Biochemist: The target is a minor capsid protein from Actinomycetota.

Target sequence: MIALKPIPRRALPDTMVVRTQNADGTFSEGVVVRNVRFSRTQSVVDDAHRSADAGAGKIYVDAFNSAGAFEVPAGSRVEIDGASMLVAACKRCEGFGGRVHHWELTVR

Starting binder: QNEELRKMREVFKSYVGMLKSMAREIFGERRETDPQFKRLMRRLDRLGSSNFTDQDEFFDILERILDELEEAKRRQ

In silico complex, binder last:
Amino acid sequence: MIALKPIPRRALPDTMVVRTQNADGTFSEGVVVRNVRFSRTQSVVDDAHRSADAGAGKIYVDAFNSAGAFEVPAGSRVEIDGASMLVAACKRCEGFGGRVHHWELTVR
Amino acid sequence: QNEELRKMREVFKSYVGMLKSMAREIFGERRETDPQFKRLMRRLDRLGSSNFTDQDEFFDILERILDELEEAKRRQ
Repeated sequence: MIALKPIPRRALPDTMVVRTQNADGTFSEGVVVRNVRFSRTQSVVDDAHRSADAGAGKIYVDAFNSAGAFEVPAGSRVEIDGASMLVAACKRCEGFGGRVHHWELTVR
Repeated sequence: QNEELRKMREVFKSYVGMLKSMAREIFGERRETDPQFKRLMRRLDRLGSSNFTDQDEFFDILERILDELEEAKRRQ
């Protein structure tokens, strides 16, 4: 049985710090996840103000190659290069055998 | 199985989307004038619409595109 190949490490240059929301509404201590990719939204509007629908982009987290990878719940905050963003959605992308291959975080 | 092929192709689409984003970041303002960017984007569109049954074929093409992107980045 051959697994689907992971996202190549050379495509995963970013490091993110993730803070998940506790039951009481506070945020956890930051967790470092290495080897992710932040793909920024390309917009025709050059702005410091993005519409809520446009979002800031997507973060790719590879289950095998992203060190510290986990399923980041919506409502978490992530920081990359000093930019703090909200995780609006976490898409679970399955590989073979129902196992997660990677996640796509929609951030804004 | 047909479901596993579908899942594999969804993963392939994710890879293609990621590489398109890389290309846009690397070429920046030169997207309008550099014919290499348009060729790469067409290759990526073709890759994303292909119905591969073997991930090795897909990954061979993807790796060659990654090589081109890294080369383009070095020339900046």

Structural biologist: Every structure and binding effect here is a computational prediction rather than a measurement.

Biochemist: The first step is V11N with S14W. Binder Val11 touches target Leu4, His101 and His102, while binder Ser14 hydrogen-bonds to target His102 and Glu104. Is the pair worth keeping?

Structural biologist: No, predicted binding falls sharply. Asn11 retains only target Leu4. Trp14 lies against target Ile7, Tyr60 and His102 and still bonds to Glu104. Lost nonpolar contact and added bulk may both contribute.

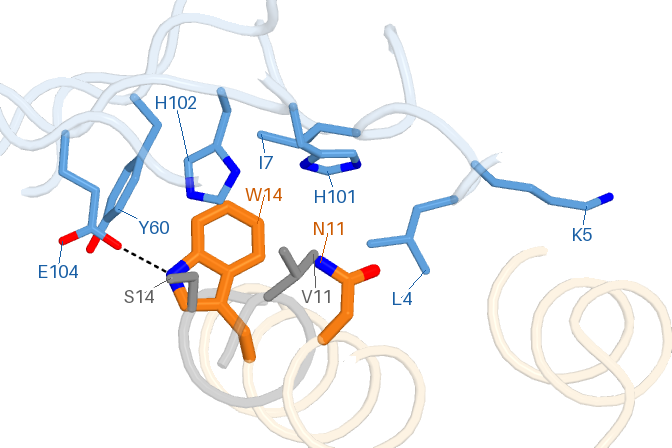
V11N and S14W, with old side chains gray, new ones orange, and target residues including Leu4, Tyr60 and His102 blue. Each close-up shows one of several predicted models, with close polar atoms joined by dashes; the text counts only contacts that most of the models share.

Biochemist: Should I worry about V11M alone, at that contact with target Leu4, His101 and His102?

Structural biologist: Yes, binding is predicted to worsen. Methionine reaches the same residues, so the contacts don't explain it; compact valine may simply fit better.

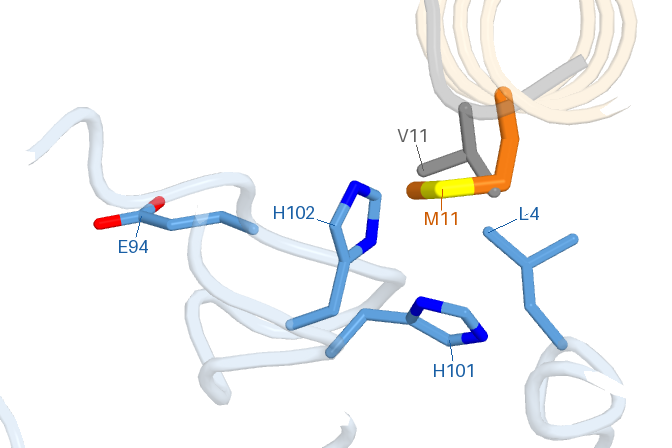
V11M beside target Leu4, His101 and His102.

Biochemist: Summarise S14Y, which replaces the serine bonded to target His102 and Glu104.

Structural biologist: Greatly reduced binding in the model. Tyr14 rests against target Tyr60, His102 and Glu104 without serine's hydrogen bonds, suggesting that a ring is a poor exchange for a small hydroxyl here.

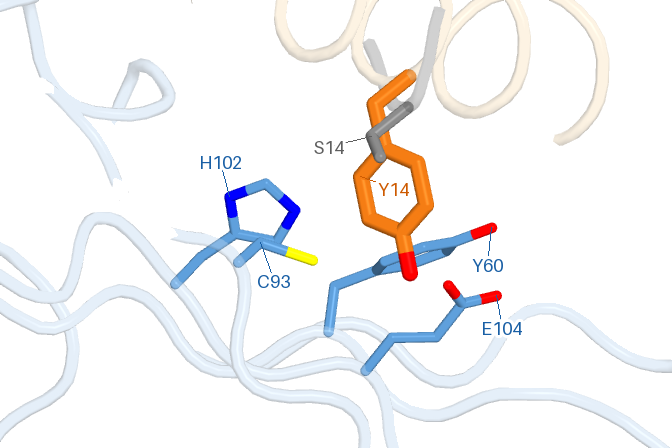
S14Y near target Tyr60, His102 and Glu104.

Biochemist: Does S14N with L66W damage the interface? It changes that serine and binder Leu66, which touches target Pro8 and Arg10.

Structural biologist: Yes, computed binding suffers badly. Asn14 meets target Tyr60 and bonds to His102 but not Glu104, while Trp66 adds target Ala11. The missing bond could matter, though either substitution may be responsible.

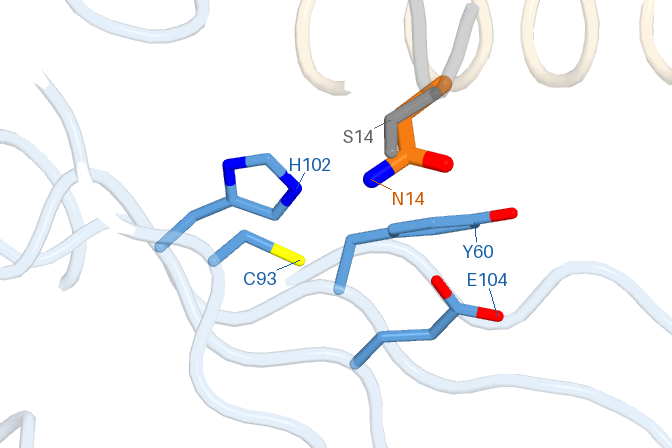
S14N beside target Tyr60, His102 and Glu104.

Biochemist: Binder Lys7 forms a salt bridge with target Glu94, and binder Met18 sits among target Ile7, Ala11, Arg37 and Tyr60. Would you adopt K7T with M18K?

Structural biologist: No, predicted binding drops steeply, and the binder cannot be placed reliably. A positive charge on a largely nonpolar patch beside target Arg37 is a plausible cause, but isn't tested alone.

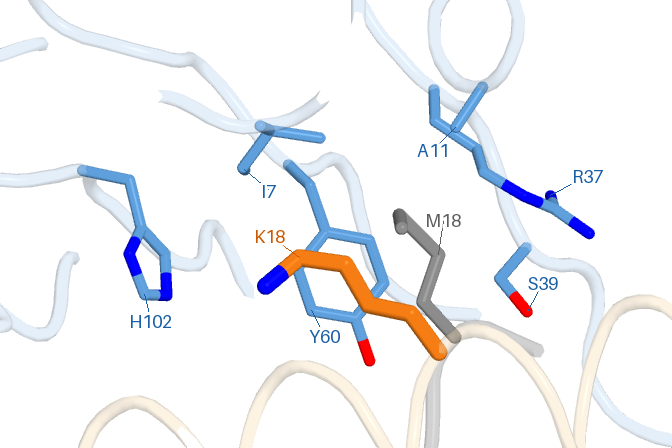
M18K with target Ile7, Ala11, Arg37 and Tyr60.

Biochemist: I'm worried about E4V with D67Y. Binder Glu4 leans on target Phe96, and binder Asp67 pairs with target Arg10. Should I be?

Structural biologist: Yes, binding is expected to weaken. Val4 still touches target Phe96, but Tyr67 has no lasting partner, which points toward the lost salt bridge.

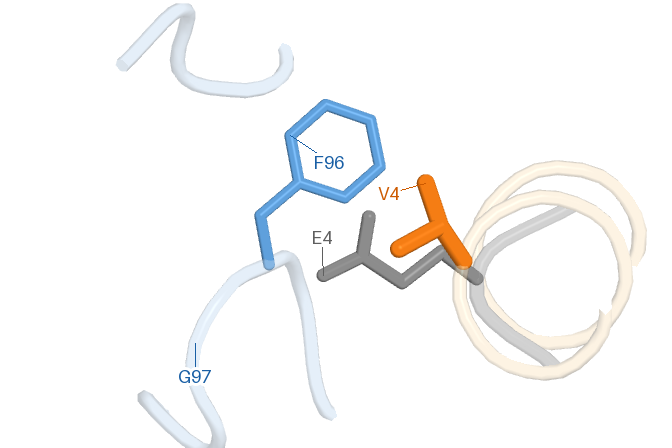
E4V near target Phe96 and Gly97.

Biochemist: What is the consequence of E4M, at that same contact with target Phe96?

Structural biologist: Essentially unaltered binding, as modelled. Met4 keeps that contact and adds target Met1, so the position seems tolerant. The starting binder remains the running best.

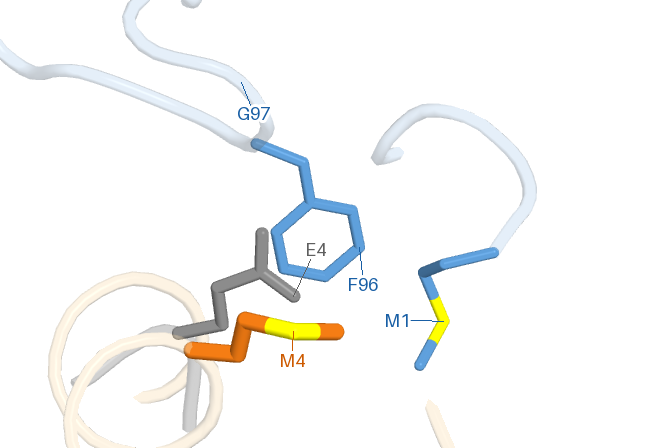
E4M beside target Met1 and Phe96.

Biochemist: Can you tell me whether M18Y harms the interface, where methionine meets target Ile7, Ala11, Arg37 and Tyr60?

Structural biologist: It does, with a large predicted loss. Tyr18 loses target Arg37 while retaining the others. A rigid ring probably follows this surface less well than flexible methionine.

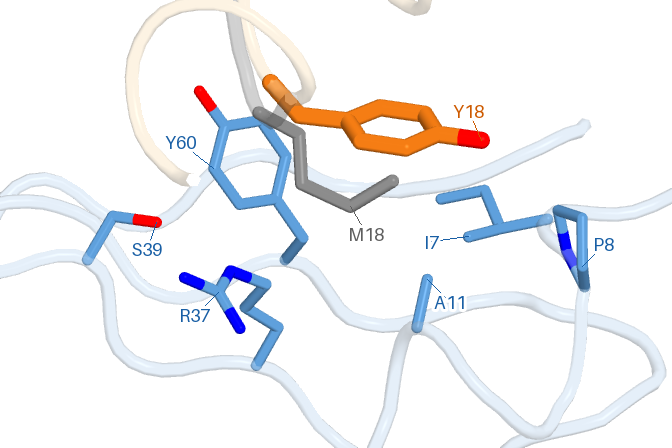
M18Y among target Ile7, Ala11, Arg37 and Tyr60.

Biochemist: Would K7Y be worth keeping, in place of the lysine paired with target Glu94?

Structural biologist: Not especially; computed binding barely changes. Tyr7 lies against target Glu94 and Gly95, perhaps offsetting the lost salt bridge.

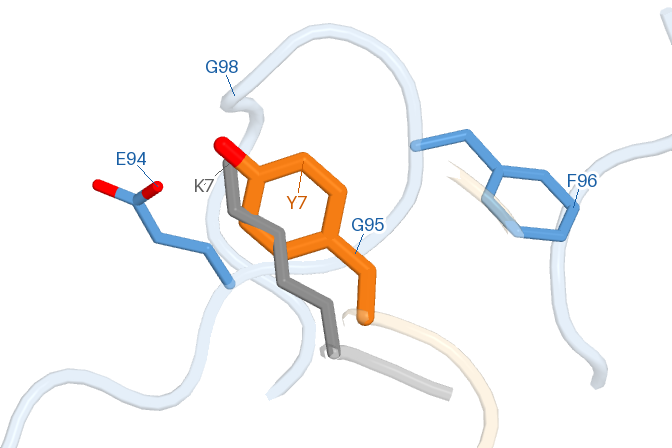
K7Y near target Glu94 and Gly95.

Biochemist: Might K7A with E10R wreck binding? It replaces the same lysine, plus binder Glu10, which has no consistent target contact.

Structural biologist: No, predicted binding improves, and this becomes the running best. Ala7 sits against target Gly95 and Phe96, and the binder's new Arg10 hydrogen-bonds to the backbone of target Glu94. A small side chain beside a long hydrogen-bond donor may suit this strand, though neither can take sole credit.

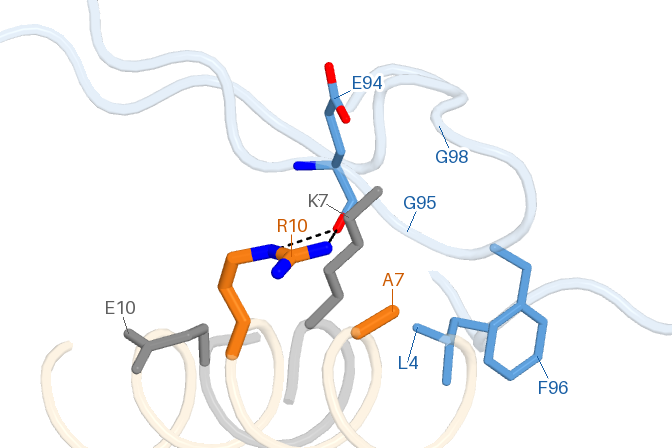
K7A and E10R beside target Glu94, Gly95 and Phe96.

Biochemist: On that background, summarise S14Y with R31Y. Binder Ser14 now bonds only to target Glu104, and binder Arg31 grazes target Gln42, Ser43 and Val44.

Structural biologist: Much weaker predicted binding. Tyr14 trades target Glu104 for a bond to Lys91 and contact with Cys93 and His102, while Tyr31 stays peripheral. Given its earlier result alone, S14Y is the likelier cause.

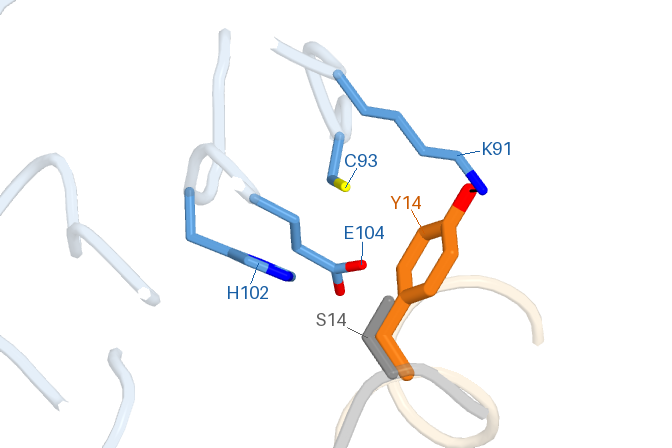
S14Y near target Lys91, Cys93, His102 and Glu104.

Biochemist: Binder Tyr15 bonds to the target backbone at Lys5, Pro6 and Ile7 and to His101, also resting on Ile7 and His101. Binder Leu66 touches target Pro8 and Arg10. Does Y15K with L66A do damage?

Structural biologist: Yes, modelled binding suffers severely, with no dependable bound arrangement to inspect. Removing nonpolar surface from both contacting helices while adding a charge may be too much.

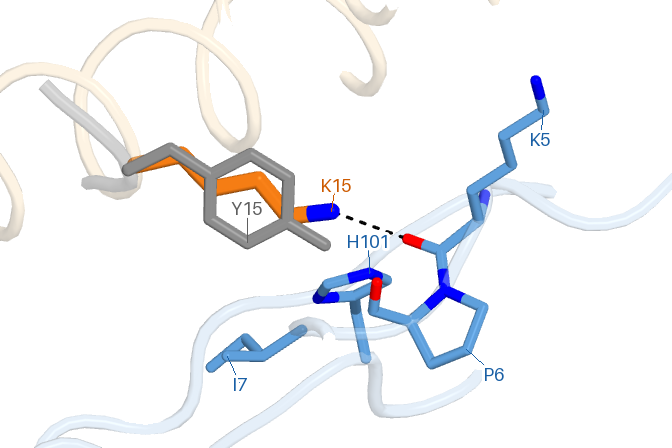
Y15K with target Lys5, Pro6, Ile7 and His101.

Biochemist: Binder Gln55 touches target Leu4 and bonds to the backbone of Ala3 and Lys5. Binder Glu63 holds target Arg10 through a salt bridge and a backbone hydrogen bond. Is Q55I with E63Y worth adopting?

Structural biologist: Not particularly; predicted binding is similar, so the running best stands. Ile55 meets target Ile2, Leu4 and Phe96, and Tyr63 meets target Lys5 and Pro8. New packing may balance the lost polar contacts, which include binder Asp56's salt bridge to target Lys5.

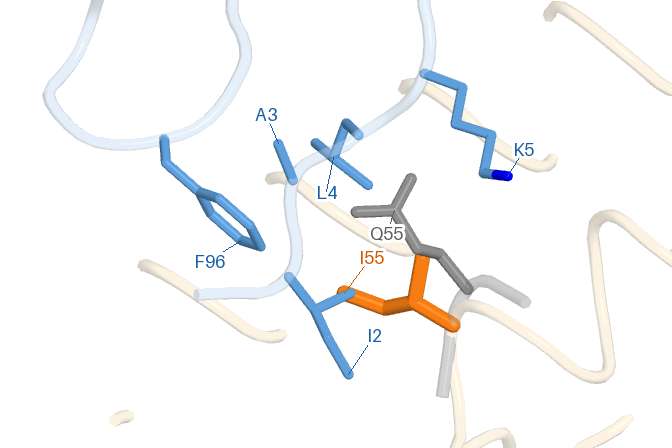
Q55I beside target Ile2, Leu4 and Phe96.

Biochemist: Should Y15I concern me, given that tyrosine's bonds to the target backbone and His101?

Structural biologist: No, binding is predicted to strengthen, and the substitution joins the running best. Ile15 touches just target Ile7. Elsewhere, binder Phe12 gains target Leu4, binder Ser14 regains its bond to target His102, and binder Leu66 reaches target Ala11, although binder Glu25 loses its salt bridge to target Arg37. A smaller hydrophobic residue may let its neighbours settle more favorably.

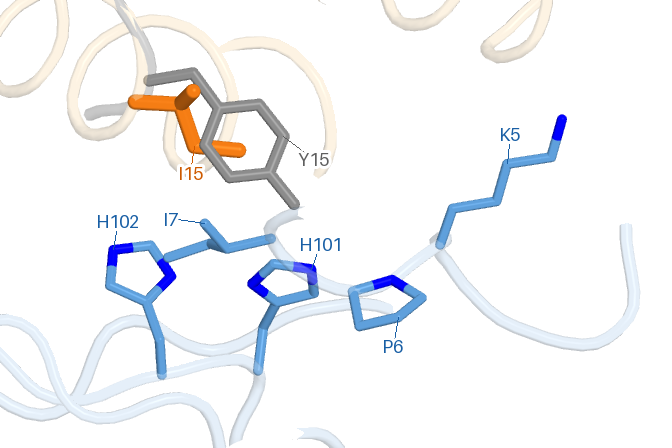
Y15I near target Ile7, His101 and His102.

Biochemist: Sum up T53W, at a binder loop residue with no stable target contact.

Structural biologist: No appreciable change in computed binding. Tryptophan finds no partner either, probably because it is too far away.

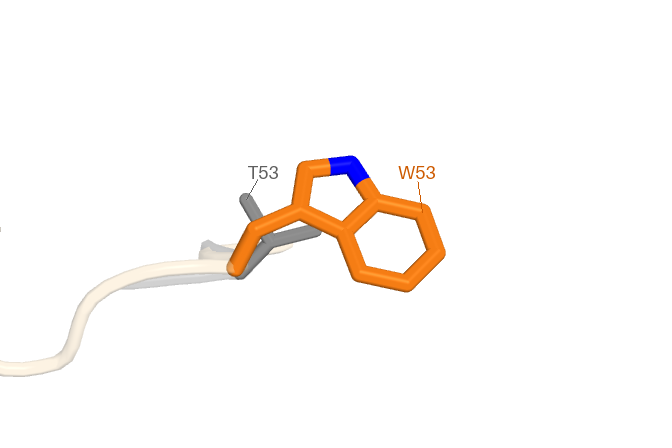
T53W, with no target residue close enough to be drawn.

Biochemist: Does S21T with E63D hurt? Binder Ser21 now only brushes target Ser39, and binder Glu63 still holds target Arg10.

Structural biologist: No, binding is expected to hold, though neither substitution is carried forward. Thr21 rests on target Ser39, and Asp63 keeps the salt bridge without the backbone bond. Preserving the charge may be enough.

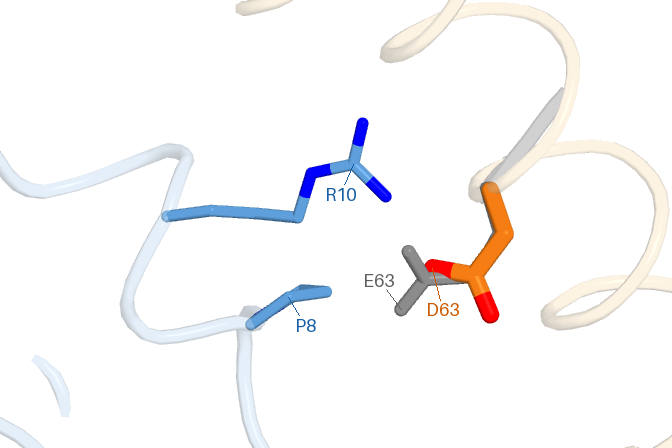
E63D beside target Pro8 and Arg10.

Biochemist: Binder Met22 lies against target Arg37, and binder Phe59 against target Lys5. Would you keep M22R with F59L?

Structural biologist: No, predicted binding declines. Both contacts persist, but Arg22 brings a like charge close to target Arg37, and binder Met18 loses target Ile7. Repulsion is plausible, although the smaller Leu59 could contribute.

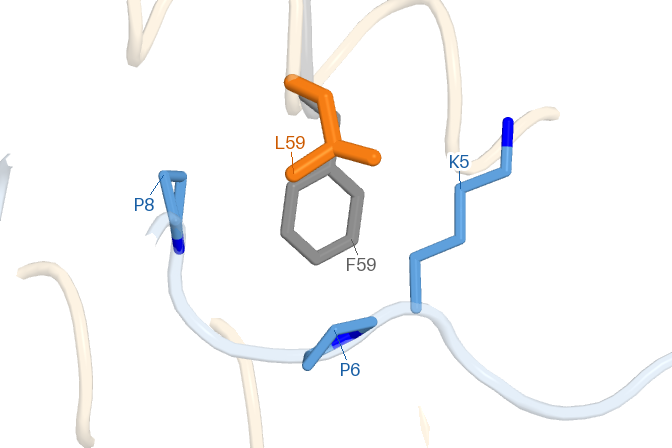
F59L near target Lys5, Pro6 and Pro8.

Biochemist: Binder Glu70 now only skims target Arg10. Is E70K cause for worry?

Structural biologist: No, it leaves modelled binding about where it is. Lys70 makes no persistent contact, suggesting that this position has become peripheral.

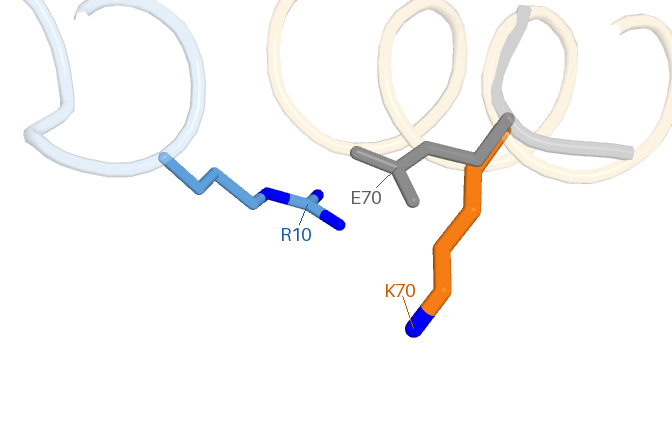
E70K near target Arg10.

Biochemist: Which design comes out best overall?

Structural biologist: The one carrying K7A, E10R and Y15I. Its interface is confidently modelled, and its predicted binding is far better than the starting binder's.

Its sequence: QNEELRAMRRVFKSIVGMLKSMAREIFGERRETDPQFKRLMRRLDRLGSSNFTDQDEFFDILERILDELEEAKRRQ

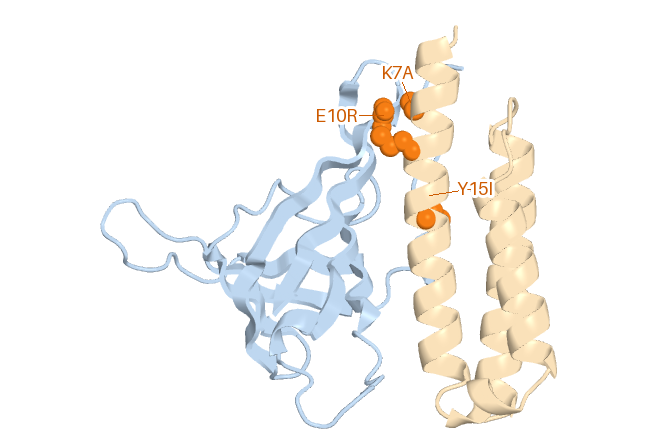
The whole final complex, with the target pale blue, the binder pale orange and the side chains changed by K7A, E10R and Y15I as orange spheres.

Biochemist: So what does this target want from a binder?

Structural biologist: On the binder's first helix, the predictions favor modestly sized nonpolar side chains: Val11 against target Leu4 and His101, Ile15 against target Ile7, and flexible Met18 among target Ile7, Arg37 and Tyr60. They also favor small, polar Ser14 bonding to target His102 and Glu104, and the binder's Ala7 and Arg10 together along target Glu94 to Phe96.

On the fourth helix, they favor acidic residues at 63 and 67 facing target Arg10, with Leu66 against target Pro8. Binder Gln55, Asp56 and Phe59 engage the stretch around target Lys5.

Designs fare worse in the predictions when they enlarge binder Ser14, replace Val11 or Met18, put lysine at 15, give up Asp67, or bring positive charge near target Arg37, although the lysine, Asp67 and charge warnings rest on paired substitutions. Binder positions 4, 53 and 70 appear more forgiving.